Minibinder mutants against an Acholeplasma competence factor

The target is the genetic competence transcription factor from Acholeplasma.

Target sequence: MINYIKNDFDGGMTYPNKELIERSALGVIKKLCMRNLFTLEGYLKATKKTFNLGYKVPIYINDHHIFIYTKALKDYDNIFINYTEIKEVKSNKFGIEITFNNLEKIEVKLSIKNYKRLVMTIFSLYKYKESLVWMHFHQLSLDIVHHTHVIIIDEKTINNKGV

Starting binder sequence: MAEVKNRIYQLSAQIYNKFVDKLSQEHVDKLLNFLMNNLTFEAMEEILKEFKQVMKPKDYKKFEALMNELREAMEKLEELIAAQ

Backbone model:
Amino acid sequence: MINYIKNDFDGGMTYPNKELIERSALGVIKKLCMRNLFTLEGYLKATKKTFNLGYKVPIYINDHHIFIYTKALKDYDNIFINYTEIKEVKSNKFGIEITFNNLEKIEVKLSIKNYKRLVMTIFSLYKYKESLVWMHFHQLSLDIVHHTHVIIIDEKTINNKGV
Amino acid sequence: MAEVKNRIYQLSAQIYNKFVDKLSQEHVDKLLNFLMNNLTFEAMEEILKEFKQVMKPKDYKKFEALMNELREAMEKLEELIAAQ
């Protein structure tokens, strides 16, 4: 289970359990991509071109590992956050507070508007993948649409992650 | 049919990402609901009419162009469904 990936004193690692450790958080992401038979660079090039997007394109590794991130990919302070493990999101004056399915919480400097932007991109990536006919049988047993509801506290509650 | 659906979802991501910073939070939420939950011709025309009144003319022109591409893809999808 991976809630997020960030750099720490001794390198980049997965949280909460430090199941993967590399020289950087980006290194952990690249390793996960390779384990899923693609390169991060190739994925980003193809996805940006196909969707004509430039803003922090989510890294869709598989249906259990979909990462959004808060800063440039190589920024030491960047955090990769696994959308599939998010239970709820609350807006506050400094950004958003994310609660994961295991009730762990982190606070990040990401506006609720930009969080919704990333979620819309994930939805479009999911629907694009779903529309590929030859992949349909491989997805019949996957529980892709059981993402938790997203609750946003700024007097408006979004109660569905949509994926 | 898969090519038309792919085009619809490509356009949906492009539209939202390009214009989220050009709209108030109220209108961003309306656009999100349209693209994710209520992708109909009627909802599209309501969005176009309302956003014309609140967007800067240059931004609206670009927005309308992409929405027209989305309409064309939606029309093609309906045509393919009707031919089945």

All structures and binding effects described here are computed, not measured.

The first mutant puts V20Q into the starting binder, and the target is predicted to find it a looser partner. Binder V20, on helix 1, rests against target K113 and R117, whose long side chains offer nonpolar surface below their charged tips. A polar glutamine may suit that surface less well, though the mutant cannot be placed reliably on the target. The starting binder remains the template, the best design so far and the base for each new mutant.

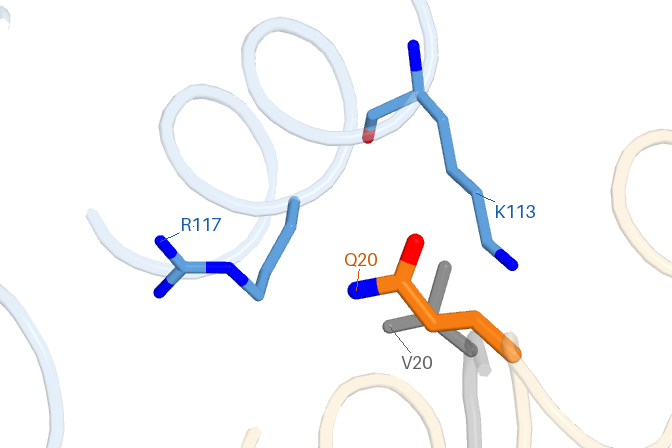
V20Q beside target K113 and R117, with the old side chain gray, the new one orange and target residues blue. Dashes in these pictures mark polar contacts in a single prediction; the text follows the consensus of the predictions, so the two can differ.

According to the prediction, the A13V mutant binds the target worse than the template. Binder A13, on helix 1, only grazes target F51, L53, M120 and S124. That might look like a gap to fill, but with valine there is no dependable model of the complex. The space may be too shallow for a branched side chain. Alanine stays.

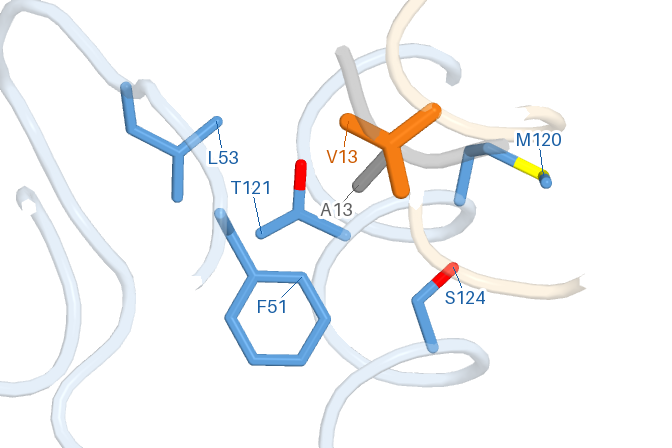
A13V among target F51, L53, M120, T121 and S124.

Modelling L32N suggests poorer binding to the target. Binder L32, on helix 2, lies against target M120, a pairing of two hydrophobic side chains. Asparagine is similar in shape but polar, and probably makes a poor cover for methionine. Its contacts are unknown because the mutant's placement is uncertain, and the change is dropped.

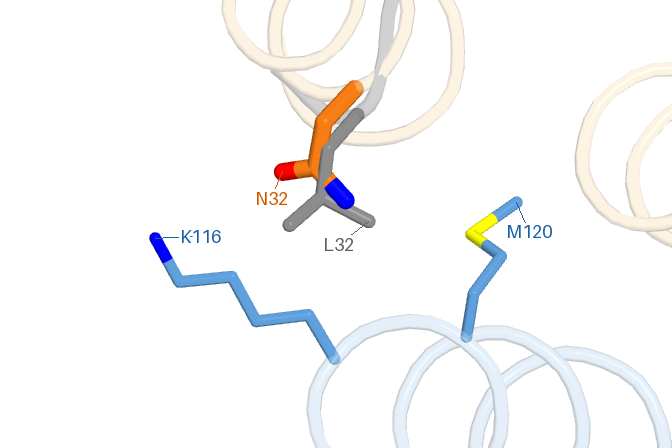
L32N with target K116 and M120.

The predicted affinity conferred by A13H+V20Q trails that of the template. One change puts a ring where binder A13 skims target F51, L53, M120 and S124, and the other again removes the valine from target K113 and R117. No trustworthy complex emerges. Crowding by histidine is plausible, but V20Q is unfavorable alone, so the histidine's share is unknown. Neither is kept.

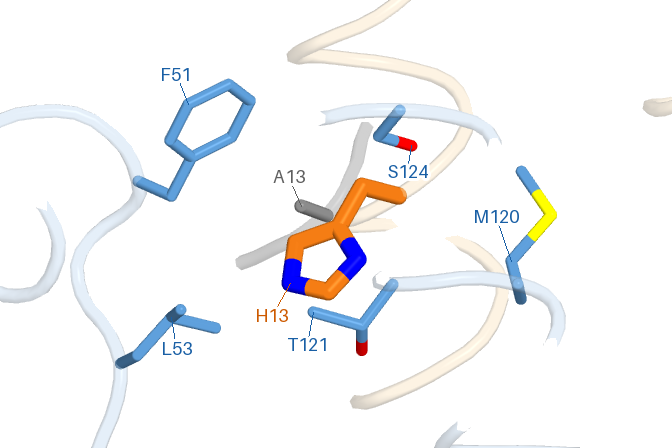
A13H among target F51, L53, M120, T121 and S124.

Y16F is predicted to render the binder far more potent at binding the target. On helix 1, binder Y16 lies against target R117 and M120. Phenylalanine keeps both and adds target K116, while binder V28 gains a contact with target K113. Only a hydroxyl is removed, so a likely reading is that the plain ring settles better among methionine and the hydrocarbon stems of lysine and arginine, with no polar group to strip of water. This mutant becomes the template.

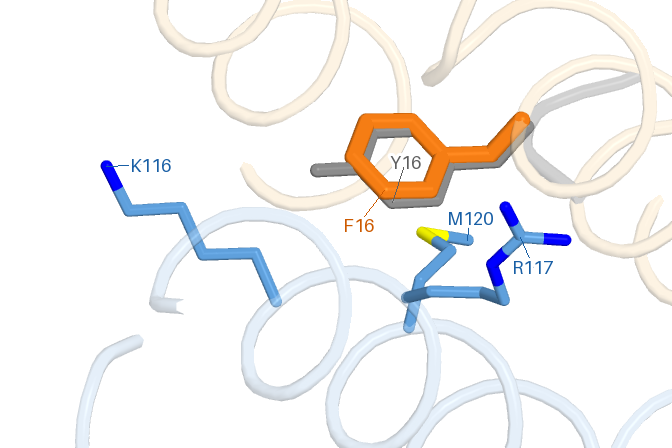
Y16F with target K116, R117 and M120.

Versus the new template, Q10I+L32M is computed to bind better. Binder Q10, on helix 1, hydrogen bonds to the backbone of target T50 and touches target F51 and Y128. Isoleucine gives up the bond and nestles against all three, a reasonable match for a largely aromatic patch. At binder position 32, methionine keeps target K116 and trades M120 for V119. Binder A13 and Q14 both gain target L53, while Q14 stops packing against target F51 and N52 and binder V28 leaves target K113. Neither change can be credited alone, and the template is now Q10I+Y16F+L32M.

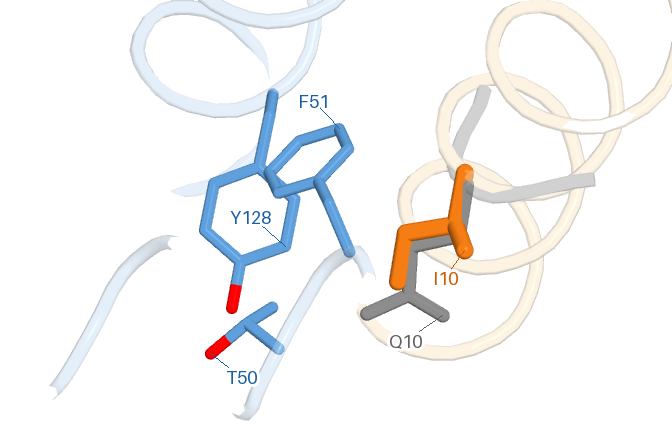
Q10I with target T50, F51 and Y128.

If A13V+D29V is engineered into this binder, the target is expected to find it a much looser partner. Binder A13 sits against target F51 and L53, whereas valine meets F51, T121 and S124. On helix 2, binder D29 forms a salt bridge with target K116, which valine hardly reaches. Binder I10 also loses target T50, and binder Q14 and N17 lose target L53. A displaced helix 1 and the missing charge pair could both contribute. The template stands.

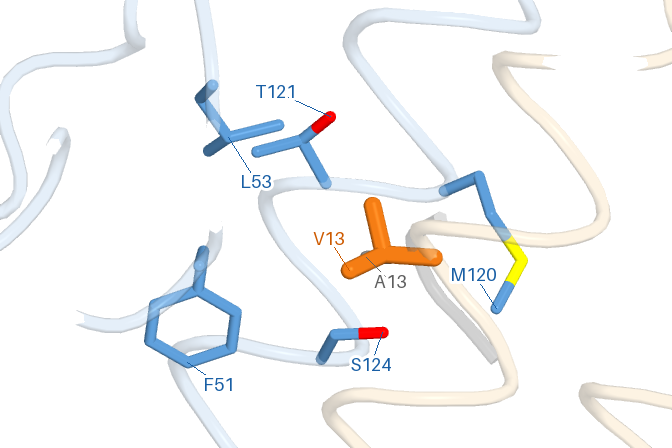
A13V shown with target F51, L53, M120, T121 and S124.

According to the prediction, the A2S+Q14R mutant binds about as well as the template. Binder A2 brushes target S131 and M135, and serine brushes only S131. Further along helix 1, binder Q14 hydrogen bonds to the backbone of target F51 and leans on target L53. Arginine preserves both and adds a bond to the backbone of target T50. The extra bond brings no evident benefit, perhaps because ordering a long, charged side chain has its own cost. Neither change is carried forward.

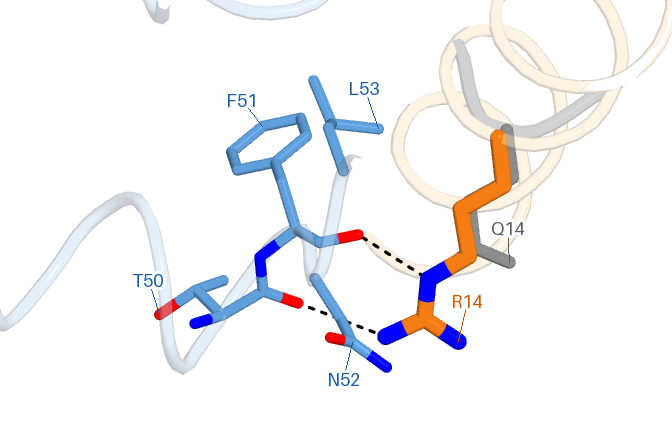
Q14R with target T50, F51, N52 and L53.

Modelling A13E+M32R suggests much poorer binding. In the template, binder A13 contacts target F51 and L53, and binder M32 contacts target K116 and V119. The mutant has no reliable bound arrangement. By inference, glutamate brings a charge into a tight hydrophobic spot, and arginine brings a positive charge near target K116. Either could be responsible, and both are discarded.

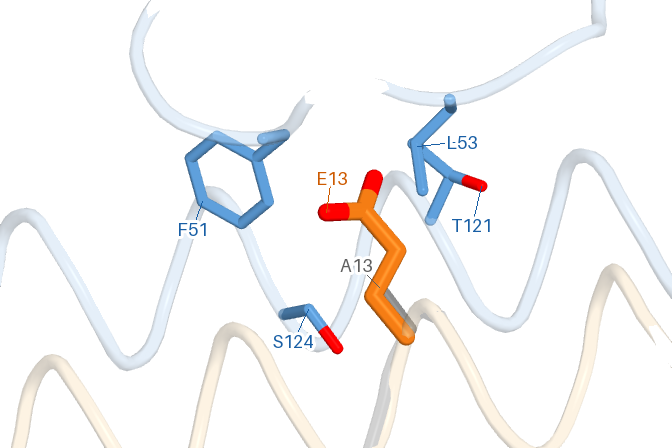
A13E, with the mutant laid onto the earlier design's pose, near target F51, L53, T121 and S124.

The computed affinity conferred by I10L falls below that of the template. Leucine touches the same target residues as binder I10, namely T50, F51 and Y128, so the local contacts do not explain the drop. Nearby, however, binder A13 and Q14 both lose target L53. Moving the side chain's branch point may alter how helix 1 sits against that target loop. Isoleucine stays.

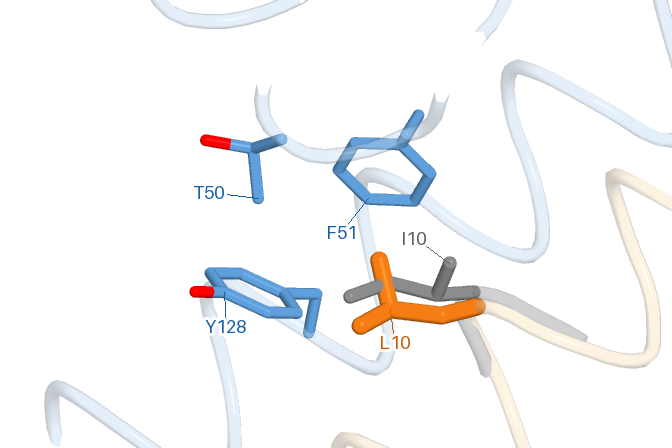
I10L with target T50, F51 and Y128.

A2S+K62E leaves the binder about as potent as the template in predicted binding. Binder position 2 remains at the fringe, with alanine glancing off target S131 and M135 and serine off S131 and L132. Binder position 62, on helix 4, makes no lasting target contact as either lysine or glutamate, which probably explains why a charge reversal is tolerated. The template is unchanged.

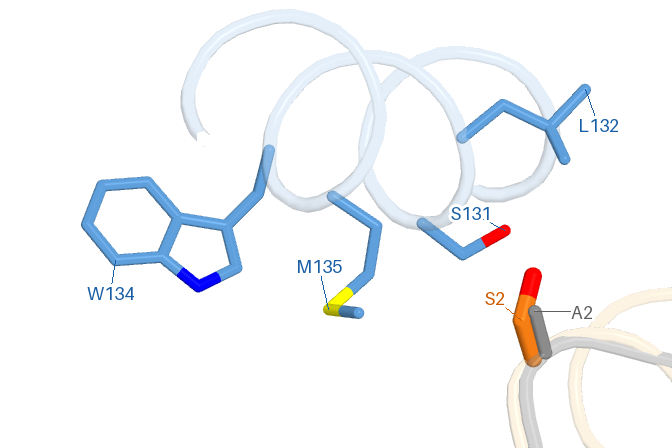
A2S with target S131, L132, W134 and M135.

Versus the template, A2S alone is predicted to bind about equally well. Faint contacts with target S131 and M135 again give way to faint ones with S131 and L132. The tip of binder helix 1 seems too loosely engaged for an added hydroxyl to matter, and alanine is retained.

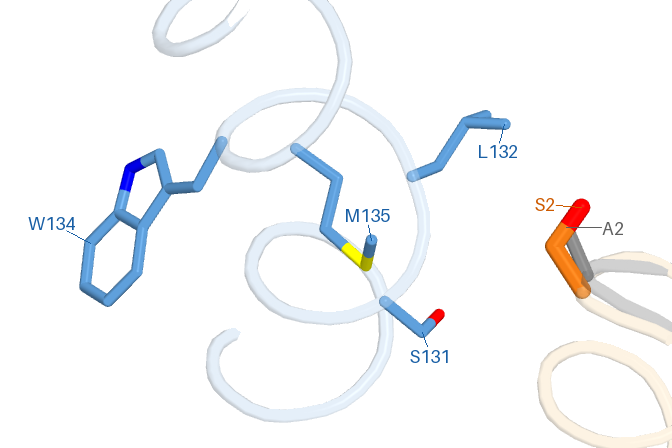
A2S near target S131, L132, W134 and M135.

If Q25N is built into the binder, the target should find it an essentially unchanged partner, by the prediction. Binder Q25, on helix 2, lies along target K113 and hydrogen bonds to target K116. Asparagine, one carbon shorter, loses the bond and only just reaches K113. These contacts may be worth little because water can replace them easily. Glutamine stays in the template.

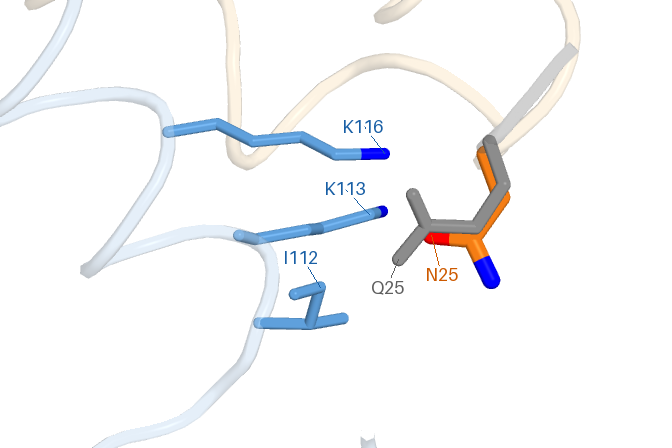
Q25N with target I112, K113 and K116.

According to the prediction, the D29V mutant binds far worse than the template. The salt bridge from binder D29 to target K116 is replaced by a marginal touch, and binder Q14 loses target L53. This change is thus enough for a large loss without A13V. Set beside Q25N, it suggests that target K116 needs a negative partner much more than a neutral hydrogen bond. Aspartate is kept.

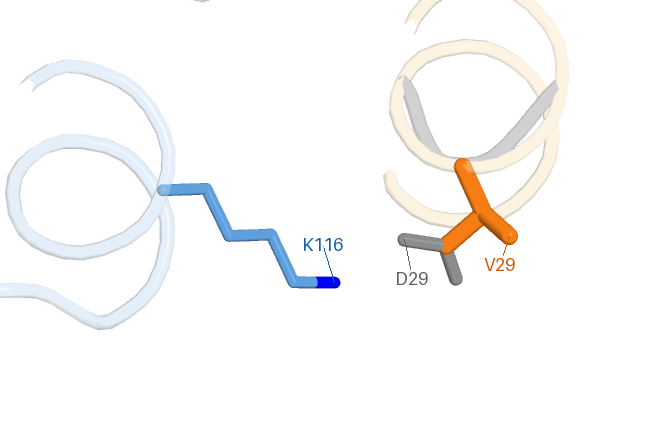
D29V beside target K116, with the old binder laid onto the new pose.

Modelling I10K+F16M points to poorer binding. Lysine at binder position 10 still reaches target T50, F51 and Y128, but carries a charge into that aromatic patch. Binder F16 spans target K116, R117 and M120, whereas methionine holds only M120. Binder A13 loses target F51 and L53, and binder Q14 also loses L53. A new hydrogen bond from binder N17 to target R117 and a contact between binder V28 and target K113 apparently do not compensate. The two changes cannot be separated here, and neither is kept.

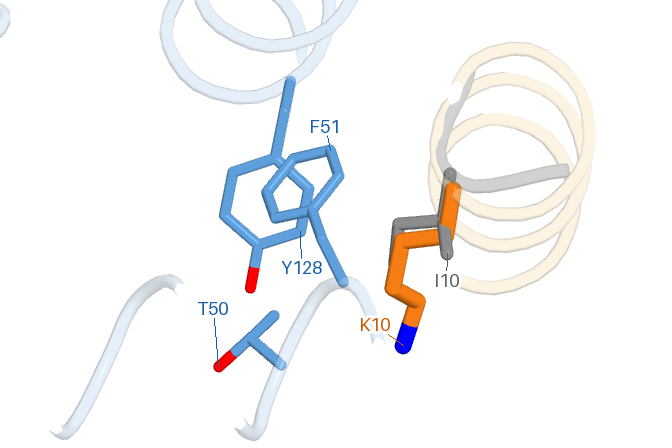
I10K with target T50, F51 and Y128.

The expected affinity conferred by F16M+M36I trails that of the template. Methionine at binder position 16 again keeps target M120 and loses K116 and R117. On helix 2, isoleucine retains the contacts of binder M36 with target M120 and F123. Binder I10 slips off target T50, and binder A13 and Q14 off target L53. Losing the broad ring is a plausible cause, though F16M is not tested alone. The template stands.

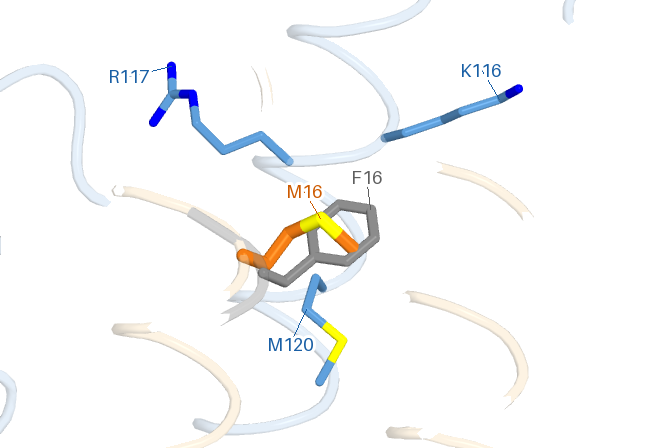
F16M with target K116, R117 and M120.

Q14M is predicted to render the binder less potent at binding the target. Binder Q14 donates a hydrogen bond to the backbone of target F51 and rests on target L53. Methionine has no side-chain donor and touches target N52 instead, while binder A13 also loses L53. Since arginine keeps the bond and is tolerated, this position appears to favor a donor. Glutamine stays.

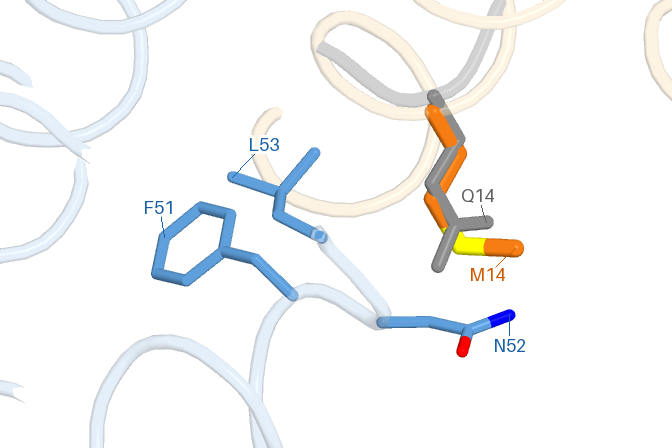
Q14M with target F51, N52 and L53.

The best design overall is Q10I+Y16F+L32M. It is predicted to bind far better than the starting binder, and its interface is modelled with confidence.

Final binder sequence: MAEVKNRIYILSAQIFNKFVDKLSQEHVDKLMNFLMNNLTFEAMEEILKEFKQVMKPKDYKKFEALMNELREAMEKLEELIAAQ

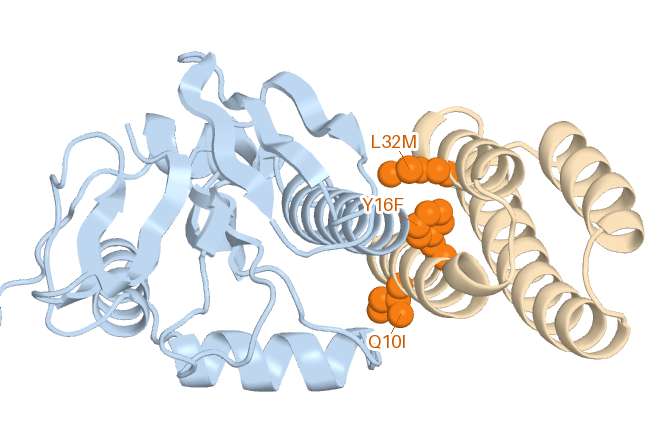
The whole final complex, with the target pale blue, the binder pale orange and the side chains changed by Q10I+Y16F+L32M as orange spheres.

The predictions favor a binder whose first two helices cover two largely nonpolar patches. Around target M120 and the stems of K116 and R117, they favor phenylalanine at binder position 16, the clearest single gain. Hydrophobic binder residues surround it: V20 on target K113 and R117, M32 on target K116 and V119, and L35 and M36 on target M120. Around target F51, L53 and Y128, they favor a small alanine at binder position 13 and isoleucine over leucine at 10, although the gain from Q10I is seen only together with L32M.

Among polar contacts, the predictions favor aspartate at binder position 29 opposite target K116, and a hydrogen bond donor at 14 for the backbone of target F51. Binder N6, Y9, N17 and D21 also engage target S131, K127, T121 and R117, respectively, but are never varied. Binder positions 2, 25 and 62 tolerate the changes tried without benefit. The changes to avoid are removing the charge at 29 or the donor at 14, enlarging 13, placing polar side chains at 20 or 32 and, less certainly, giving up the ring at 16.